How do you get a small protein to pair with an exposed strand, which needs backbone hydrogen bonds, while also fitting the mix of nonpolar and charged side chains around it? That is the problem posed by this site on a bacterial Phd/YefM family antitoxin, from a type II toxin-antitoxin system. All structures here are computed, and every verdict on binding comes from those models, with nothing measured.

The target sequence: MRLDFIPLSMTELRTRPGEILDRVAEDHDAFLIERNGRQRACLVPISVFLPDISPARIARELDELEKCGEMTWTTITQEKEVAIRVKHSHGEKAYSIIITLPHNYPNSCPRVYVDDIDQNAPHRFTDGALCIFGVMSSWNPGRHTARDALVNARHWLDRYESWQHTGFWPQMRTSDGR

The starting 75-residue minibinder: QISFFFDDDDDGVVVVLFVDPDDDDDDPRATVTVFVEFGGELFLLAFFVDDDLSPDEINREASSRVRRVLRRPRQ

The two are predicted to dock like this:
Amino acid sequence: MRLDFIPLSMTELRTRPGEILDRVAEDHDAFLIERNGRQRACLVPISVFLPDISPARIARELDELEKCGEMTWTTITQEKEVAIRVKHSHGEKAYSIIITLPHNYPNSCPRVYVDDIDQNAPHRFTDGALCIFGVMSSWNPGRHTARDALVNARHWLDRYESWQHTGFWPQMRTSDGR
Amino acid sequence: QISFFFDDDDDGVVVVLFVDPDDDDDDPRATVTVFVEFGGELFLLAFFVDDDLSPDEINREASSRVRRVLRRPRQ
Repeated sequence: MRLDFIPLSMTELRTRPGEILDRVAEDHDAFLIERNGRQRACLVPISVFLPDISPARIARELDELEKCGEMTWTTITQEKEVAIRVKHSHGEKAYSIIITLPHNYPNSCPRVYVDDIDQNAPHRFTDGALCIFGVMSSWNPGRHTARDALVNARHWLDRYESWQHTGFWPQMRTSDGR
Repeated sequence: QISFFFDDDDDGVVVVLFVDPDDDDDDPRATVTVFVEFGGELFLLAFFVDDDLSPDEINREASSRVRRVLRRPRQ
């Protein structure tokens, strides 16, 4: 939704704060707050920040991930995508994993990124997302979750660490690894 | 559809709470969504609560979860 901003002075805001809040909340008005002729801040409807994925689905995803015992937190990107961040202990190493849910999640699979890995590591898309879904490990929108994406990311990390140690990426029998 | 809004005592922390009542499905729980702006990032919390919780109880649960998230080491 594109917002058309309505100028609002500090005097107007101080004088009628309840009316202004009601217009934002109920009428979806957006205000640009001006002080001394300078643009200082905005008042926007909360829906501007809501992701396309339903709150109930996000709650189920986060509940499922918490059952793994992983330290997680979630942010919303400027593109309004849900980014689930995981501090993952993988043996003696800790990885920062970012599971990004597309706007049409679960119809499209998550994109998964890992911070501070070798930039020459294979089996990643051009944008750095891990190649963790394929023909033999395909995404099933009706069944799979972000927890499944995390499981696949852990398998990718096993192979990555082997590759770092040996220079050889362990062969998979599936098309995902071949 | 019930929405709660509160402002934290801490400078630079804005917390907005949104409660979506049970949609009369088989699940009797309400969904709570919390937005937290802190350190230049927009955090999202989403969780279920029993639909018989009072607004004060929901606020306490949300505040507890926000404090846990903001205290977690993230680097």

The binder's third strand runs along a target strand, with its L42 and L44 making backbone hydrogen bonds to target I76 and T74. Its second strand and second helix also touch the target. Each variant is made from the working design, meaning the best so far, and compared with it.

Start with P73→A, in the binder's second helix, where the proline only grazes target M71 and K87. For this variant, the predicted affinity improves, and it becomes the working design. The pose shifts: binder A73 and V69 now rest on target W73 in place of binder R74, and binder R72 gains a salt bridge to target E66. Removing a proline plausibly lets the helix settle better against the target.

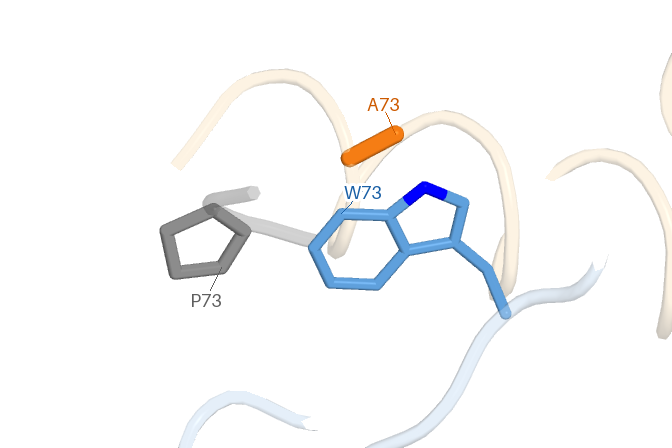
P73→A beside target W73, with the old binder laid onto the new pose, the old side chain gray, the new one orange and the target blue. The close-ups each come from a single predicted structure, whose polar contacts are dashed; only those that persist from model to model count as bonds in the text.

F35→W/L44→E changes the second-strand phenylalanine touching target F49, L50 and I76, and the third-strand leucine touching target I58, T74 and I76. This form is predicted to grip far less tightly. No reliable pose emerges, so there are no contacts to inspect. Burying a carboxylate among nonpolar groups is a likely cost, though the bulky tryptophan may contribute.

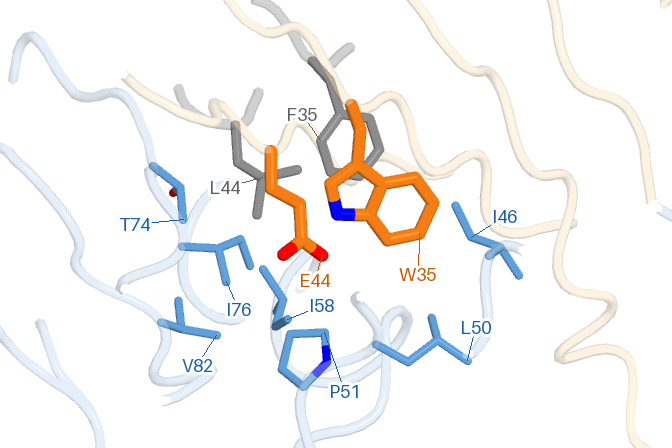
L44→E and F35→W with target I46, L50, P51, I58, T74, I76 and V82.

A46→L enlarges a third-strand alanine that sits against target helix residues I58 and A59. With this substitution, modelled affinity falls. The leucine keeps those neighbors and reaches target P55, but the binder moves and its L44 loses target I58. The extra bulk seems to push the strand out of position.

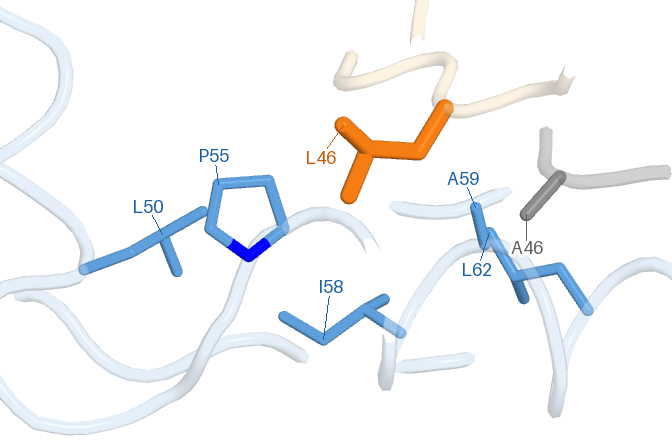
A46→L with target L50, P55, I58, A59 and L62.

In F48→L/V69→L, the binder's phenylalanine starts out across target A56, A59 and R60, and its valine on target W73. Predicted affinity declines. L48 reaches only A59, while L69 stays on W73. In the shifted pose, binder T31 picks up target A56, but the helix loses its salt bridge, binder A73 leaves W73, and binder Q75 loses a hydrogen bond to target K87. Either thinner coverage or a displaced helix could be responsible.

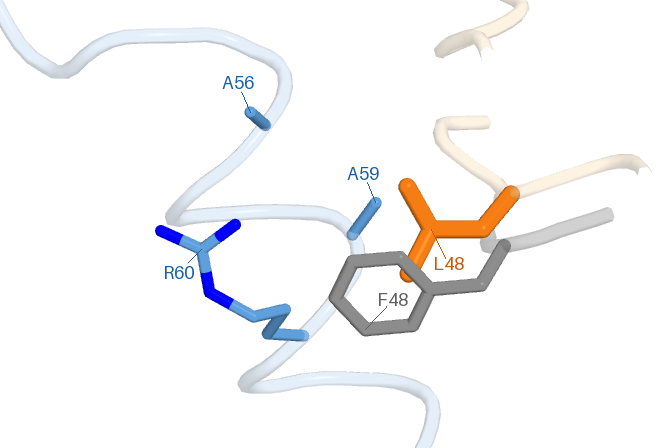
F48→L with target A56, A59 and R60.

F5→V/L42→R/R72→T touches three regions of the binder. F5, in the first helix, contacts target A41; L42 contacts target M1 and I76; and R72 engages target E66, M71 and the T72 backbone. This form is expected to grip about as tightly, so the working design stays. V5 has no lasting contact, R42 keeps the backbone bond and packing with I76, and the threonine lies on target M71 and W73. That packing may offset the lost salt bridge.

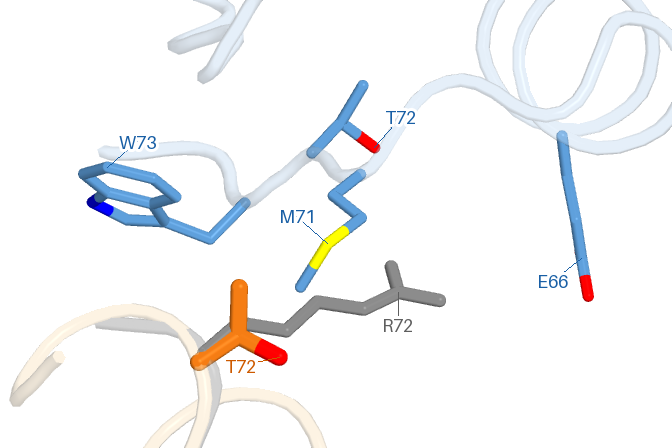
R72→T with target E66, M71, T72 and W73.

F18→Y/F43→I/A46→L combines the larger residue over target I58 and A59 with changes at binder F18, a first-strand residue without a stable contact, and F43, which lies on target W73 and T75. Computed affinity falls. Y18 stays unengaged, I43 keeps only W73, and L46 again adds target P55 while binder L44 loses I58. The repeat suggests crowding at position 46, although losing the ring at 43 may also matter.

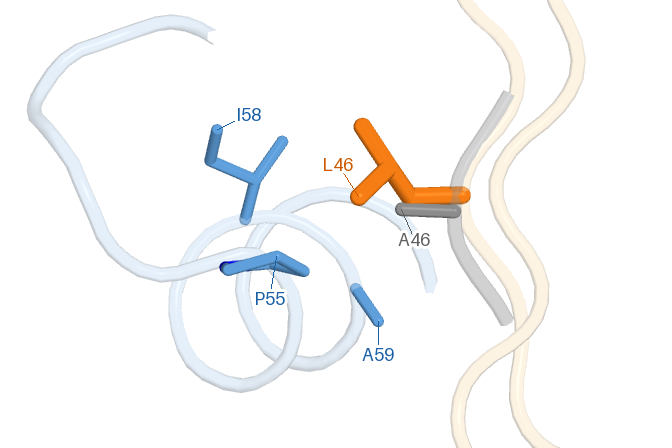
A46→L with target P55, I58 and A59.

F43→L/L44→F swaps two binder neighbors, the first on target W73 and T75, the second on target I58, T74 and I76. For this variant, predicted affinity holds steady, and the swap is not kept. F44 preserves the leucine's contacts and adds target P51, whereas L43 hardly reaches the target. Position 44 evidently has room for a ring, and a gain there might be masking a loss next door.

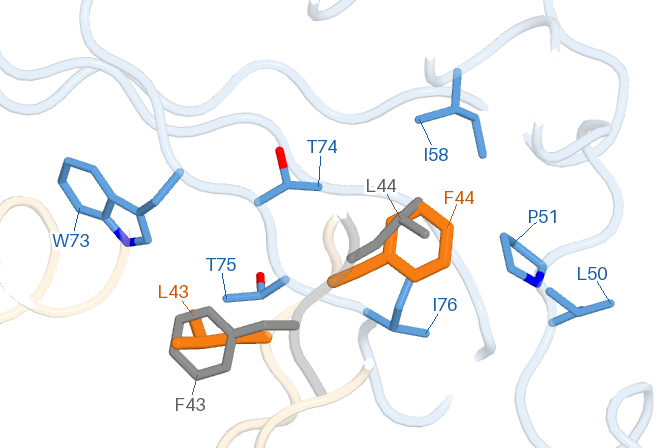
L44→F and F43→L with target L50, P51, I58, W73, T74, T75 and I76.

L42→I/F48→M alters both ends of the third strand, which meet target M1 and I76 at one end and A56, A59 and R60 at the other. The modelled grip is about as tight, and the working design is unchanged. I42 retains the backbone bond and packing with I76, while M48 touches only A59. Reduced coverage at position 48 therefore need not be costly.

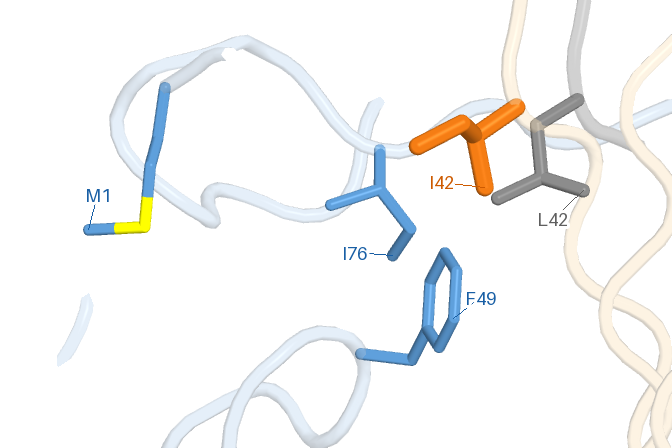
L42→I with target M1, F49 and I76.

F5→L/L44→E/A46→K replaces the phenylalanine on target A41 and the two strand residues that share target I58. With these substitutions, predicted affinity falls sharply, and no trustworthy pose is found. Placing charges against a nonpolar patch probably costs too much in lost hydration. Both variants carrying E44 fare alike, though neither tests it alone.

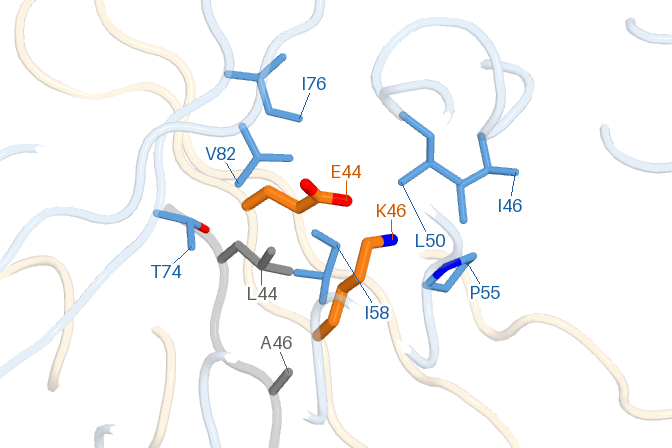
L44→E and A46→K with target I46, L50, P55, I58, T74, I76 and V82.

F18→Y/F35→Y/L44→Y puts tyrosine at the binder's unengaged F18, at F35 over target F49, L50 and I76, and at L44 over target I58, T74 and I76. Predicted affinity holds steady, so none is carried forward. Y18 reaches target I46, Y35 leaves I76 but hydrogen-bonds to the F49 backbone, and Y44 adds target P51. The patch appears to tolerate a hydroxyl when it comes on a ring that can still pack.

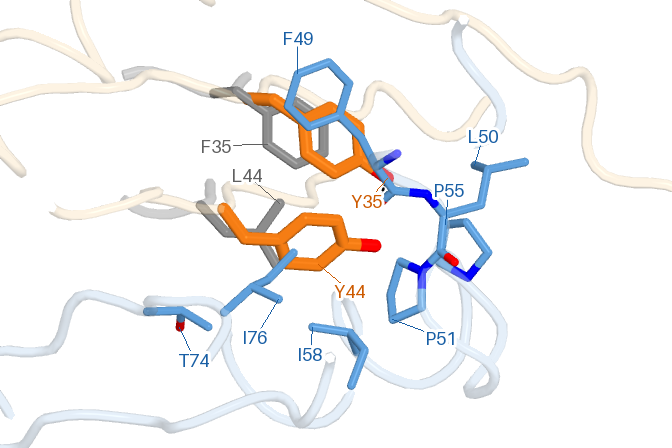
L44→Y and F35→Y with target F49, L50, P51, P55, I58, T74 and I76.

V16→G/V69→I changes a first-strand valine with no persistent target contact and the helix valine on target W73. This form is predicted to grip more tightly and becomes the working design. G16 remains out of contact, and I69 still lies on W73. Isoleucine's extra carbon may fit the indole better, but the contacts do not explain the gain, and the glycine could be acting indirectly.

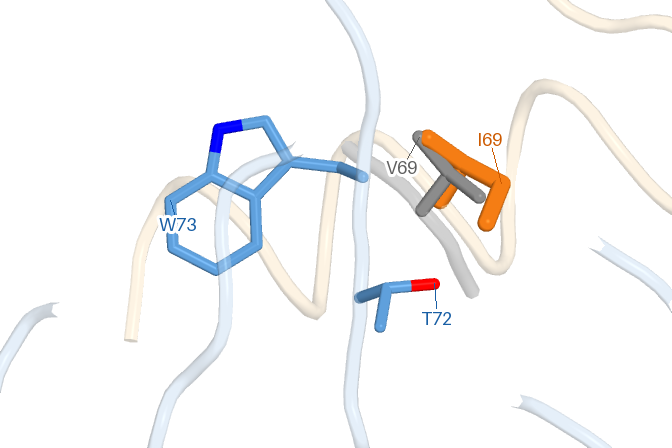
V69→I with target T72 and W73.

Now take F35→L/L42→I/R68→N. At this point binder F35 touches target L50 and I76, L42 packs and pairs with I76, and helix residue R68 just brushes target E66. Modelled affinity rises, and all three substitutions join the working design. L35 keeps L50, I42 keeps only the backbone bond, N68 makes no stable contact, and binder F18 moves onto L50. A smaller residue at 35 may make room for that ring, though the effects cannot be separated.

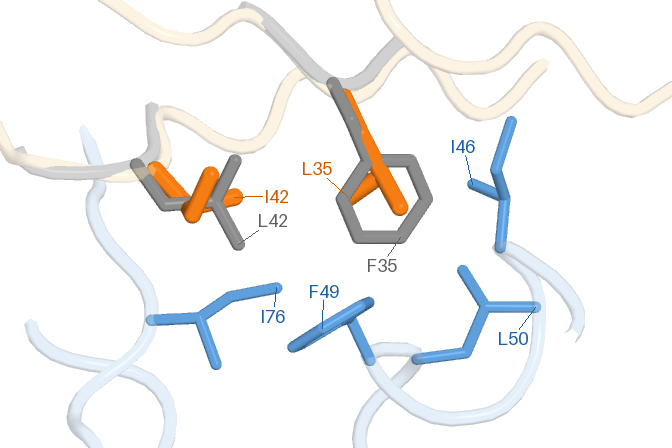
F35→L and L42→I with target I46, F49, L50 and I76.

F18→M/E41→I/I69→L replaces the ring now on target S47 and L50, a third-strand glutamate paired with target R85, and the isoleucine on target W73. For this variant, predicted affinity declines steeply. M18 holds only L50, I41 trades the salt bridge for contact with target T75, and L69 scarcely meets W73. Binder R72 also loses target E66 and K87, and binder L44 loses target V82. The damage probably adds up across the interface.

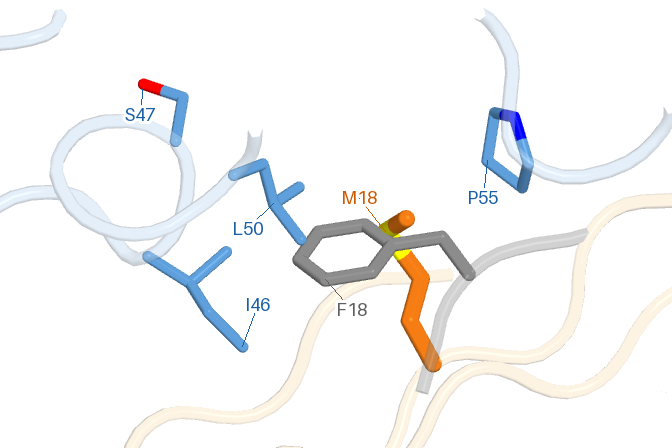
F18→M with target I46, S47, L50 and P55.

T31→S/R72→M trims a second-strand threonine resting on target P55 and A56, and replaces the arginine engaging target E66, M71, T72 and K87. This form is expected to grip less tightly. S31 only skims its neighbors, and M72 keeps just M71 and the backbone bond to K87. Binder E41 also loses its salt bridge, and binder L44 some packing. Since an earlier variant gave up R72 without a net penalty, the threonine's missing methyl may share the blame.

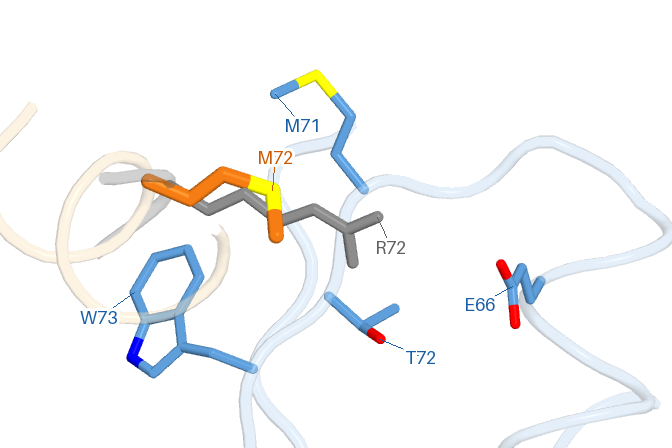
R72→M with target E66, M71, T72 and W73.

I69→M exchanges the branched side chain on target W73 for a flexible one. With this change, computed affinity holds steady, and the working design keeps isoleucine. Methionine still covers W73, which may be enough. Binder R72 loses its bonds to target E66 and K87 while gaining packing on target T72, again suggesting that this salt bridge is dispensable.

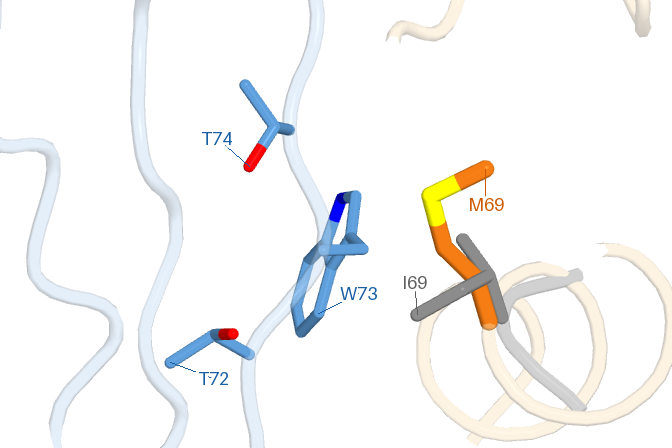
I69→M with target T72, W73 and T74.

The best design overall carries V16→G/F35→L/L42→I/R68→N/V69→I/P73→A. It is predicted to bind far better than the start, with a confidently modelled interface.

Its sequence: QISFFFDDDDDGVVVGLFVDPDDDDDDPRATVTVLVEFGGEIFLLAFFVDDDLSPDEINREASSRVRNILRRARQ

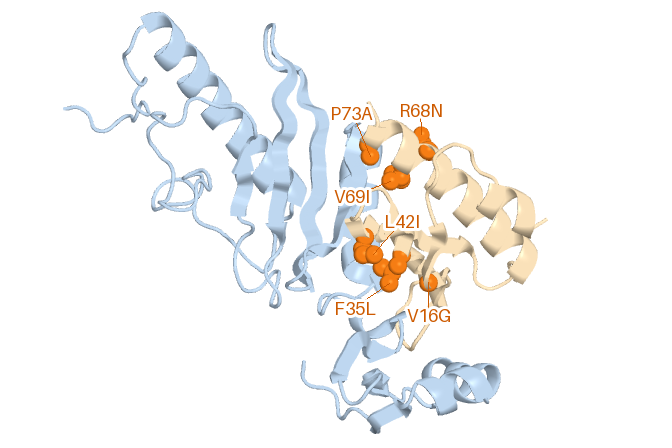
The final complex, with the target pale blue, the binder pale orange and the side chains that differ from the start as orange spheres.

For this target, the predictions favor a binder strand whose backbone at positions 42 and 44 pairs with target I76 and T74. The side chain at 42 is forgiving, while 44 suits leucine and accepts phenylalanine or tyrosine. Position 46 does best as a small alanine against target I58 and A59. Around that core, the best model covers target L50 with F18 and L35, target P55 with T31, and target A56 through R60 with F48, where methionine is also tolerated.

On the other side, the models favor surrounding target W73 with binder F43, isoleucine or methionine at 69, and alanine in place of proline at 73. Binder E41 and R72 meet opposite charges on target R85 and E66, though the latter pairing looks optional. Avoid charge at 44 and bulk or charge at 46, and be wary of leucine at 69, serine at 31 and removing E41, each of which appears only in combinations predicted to bind more weakly.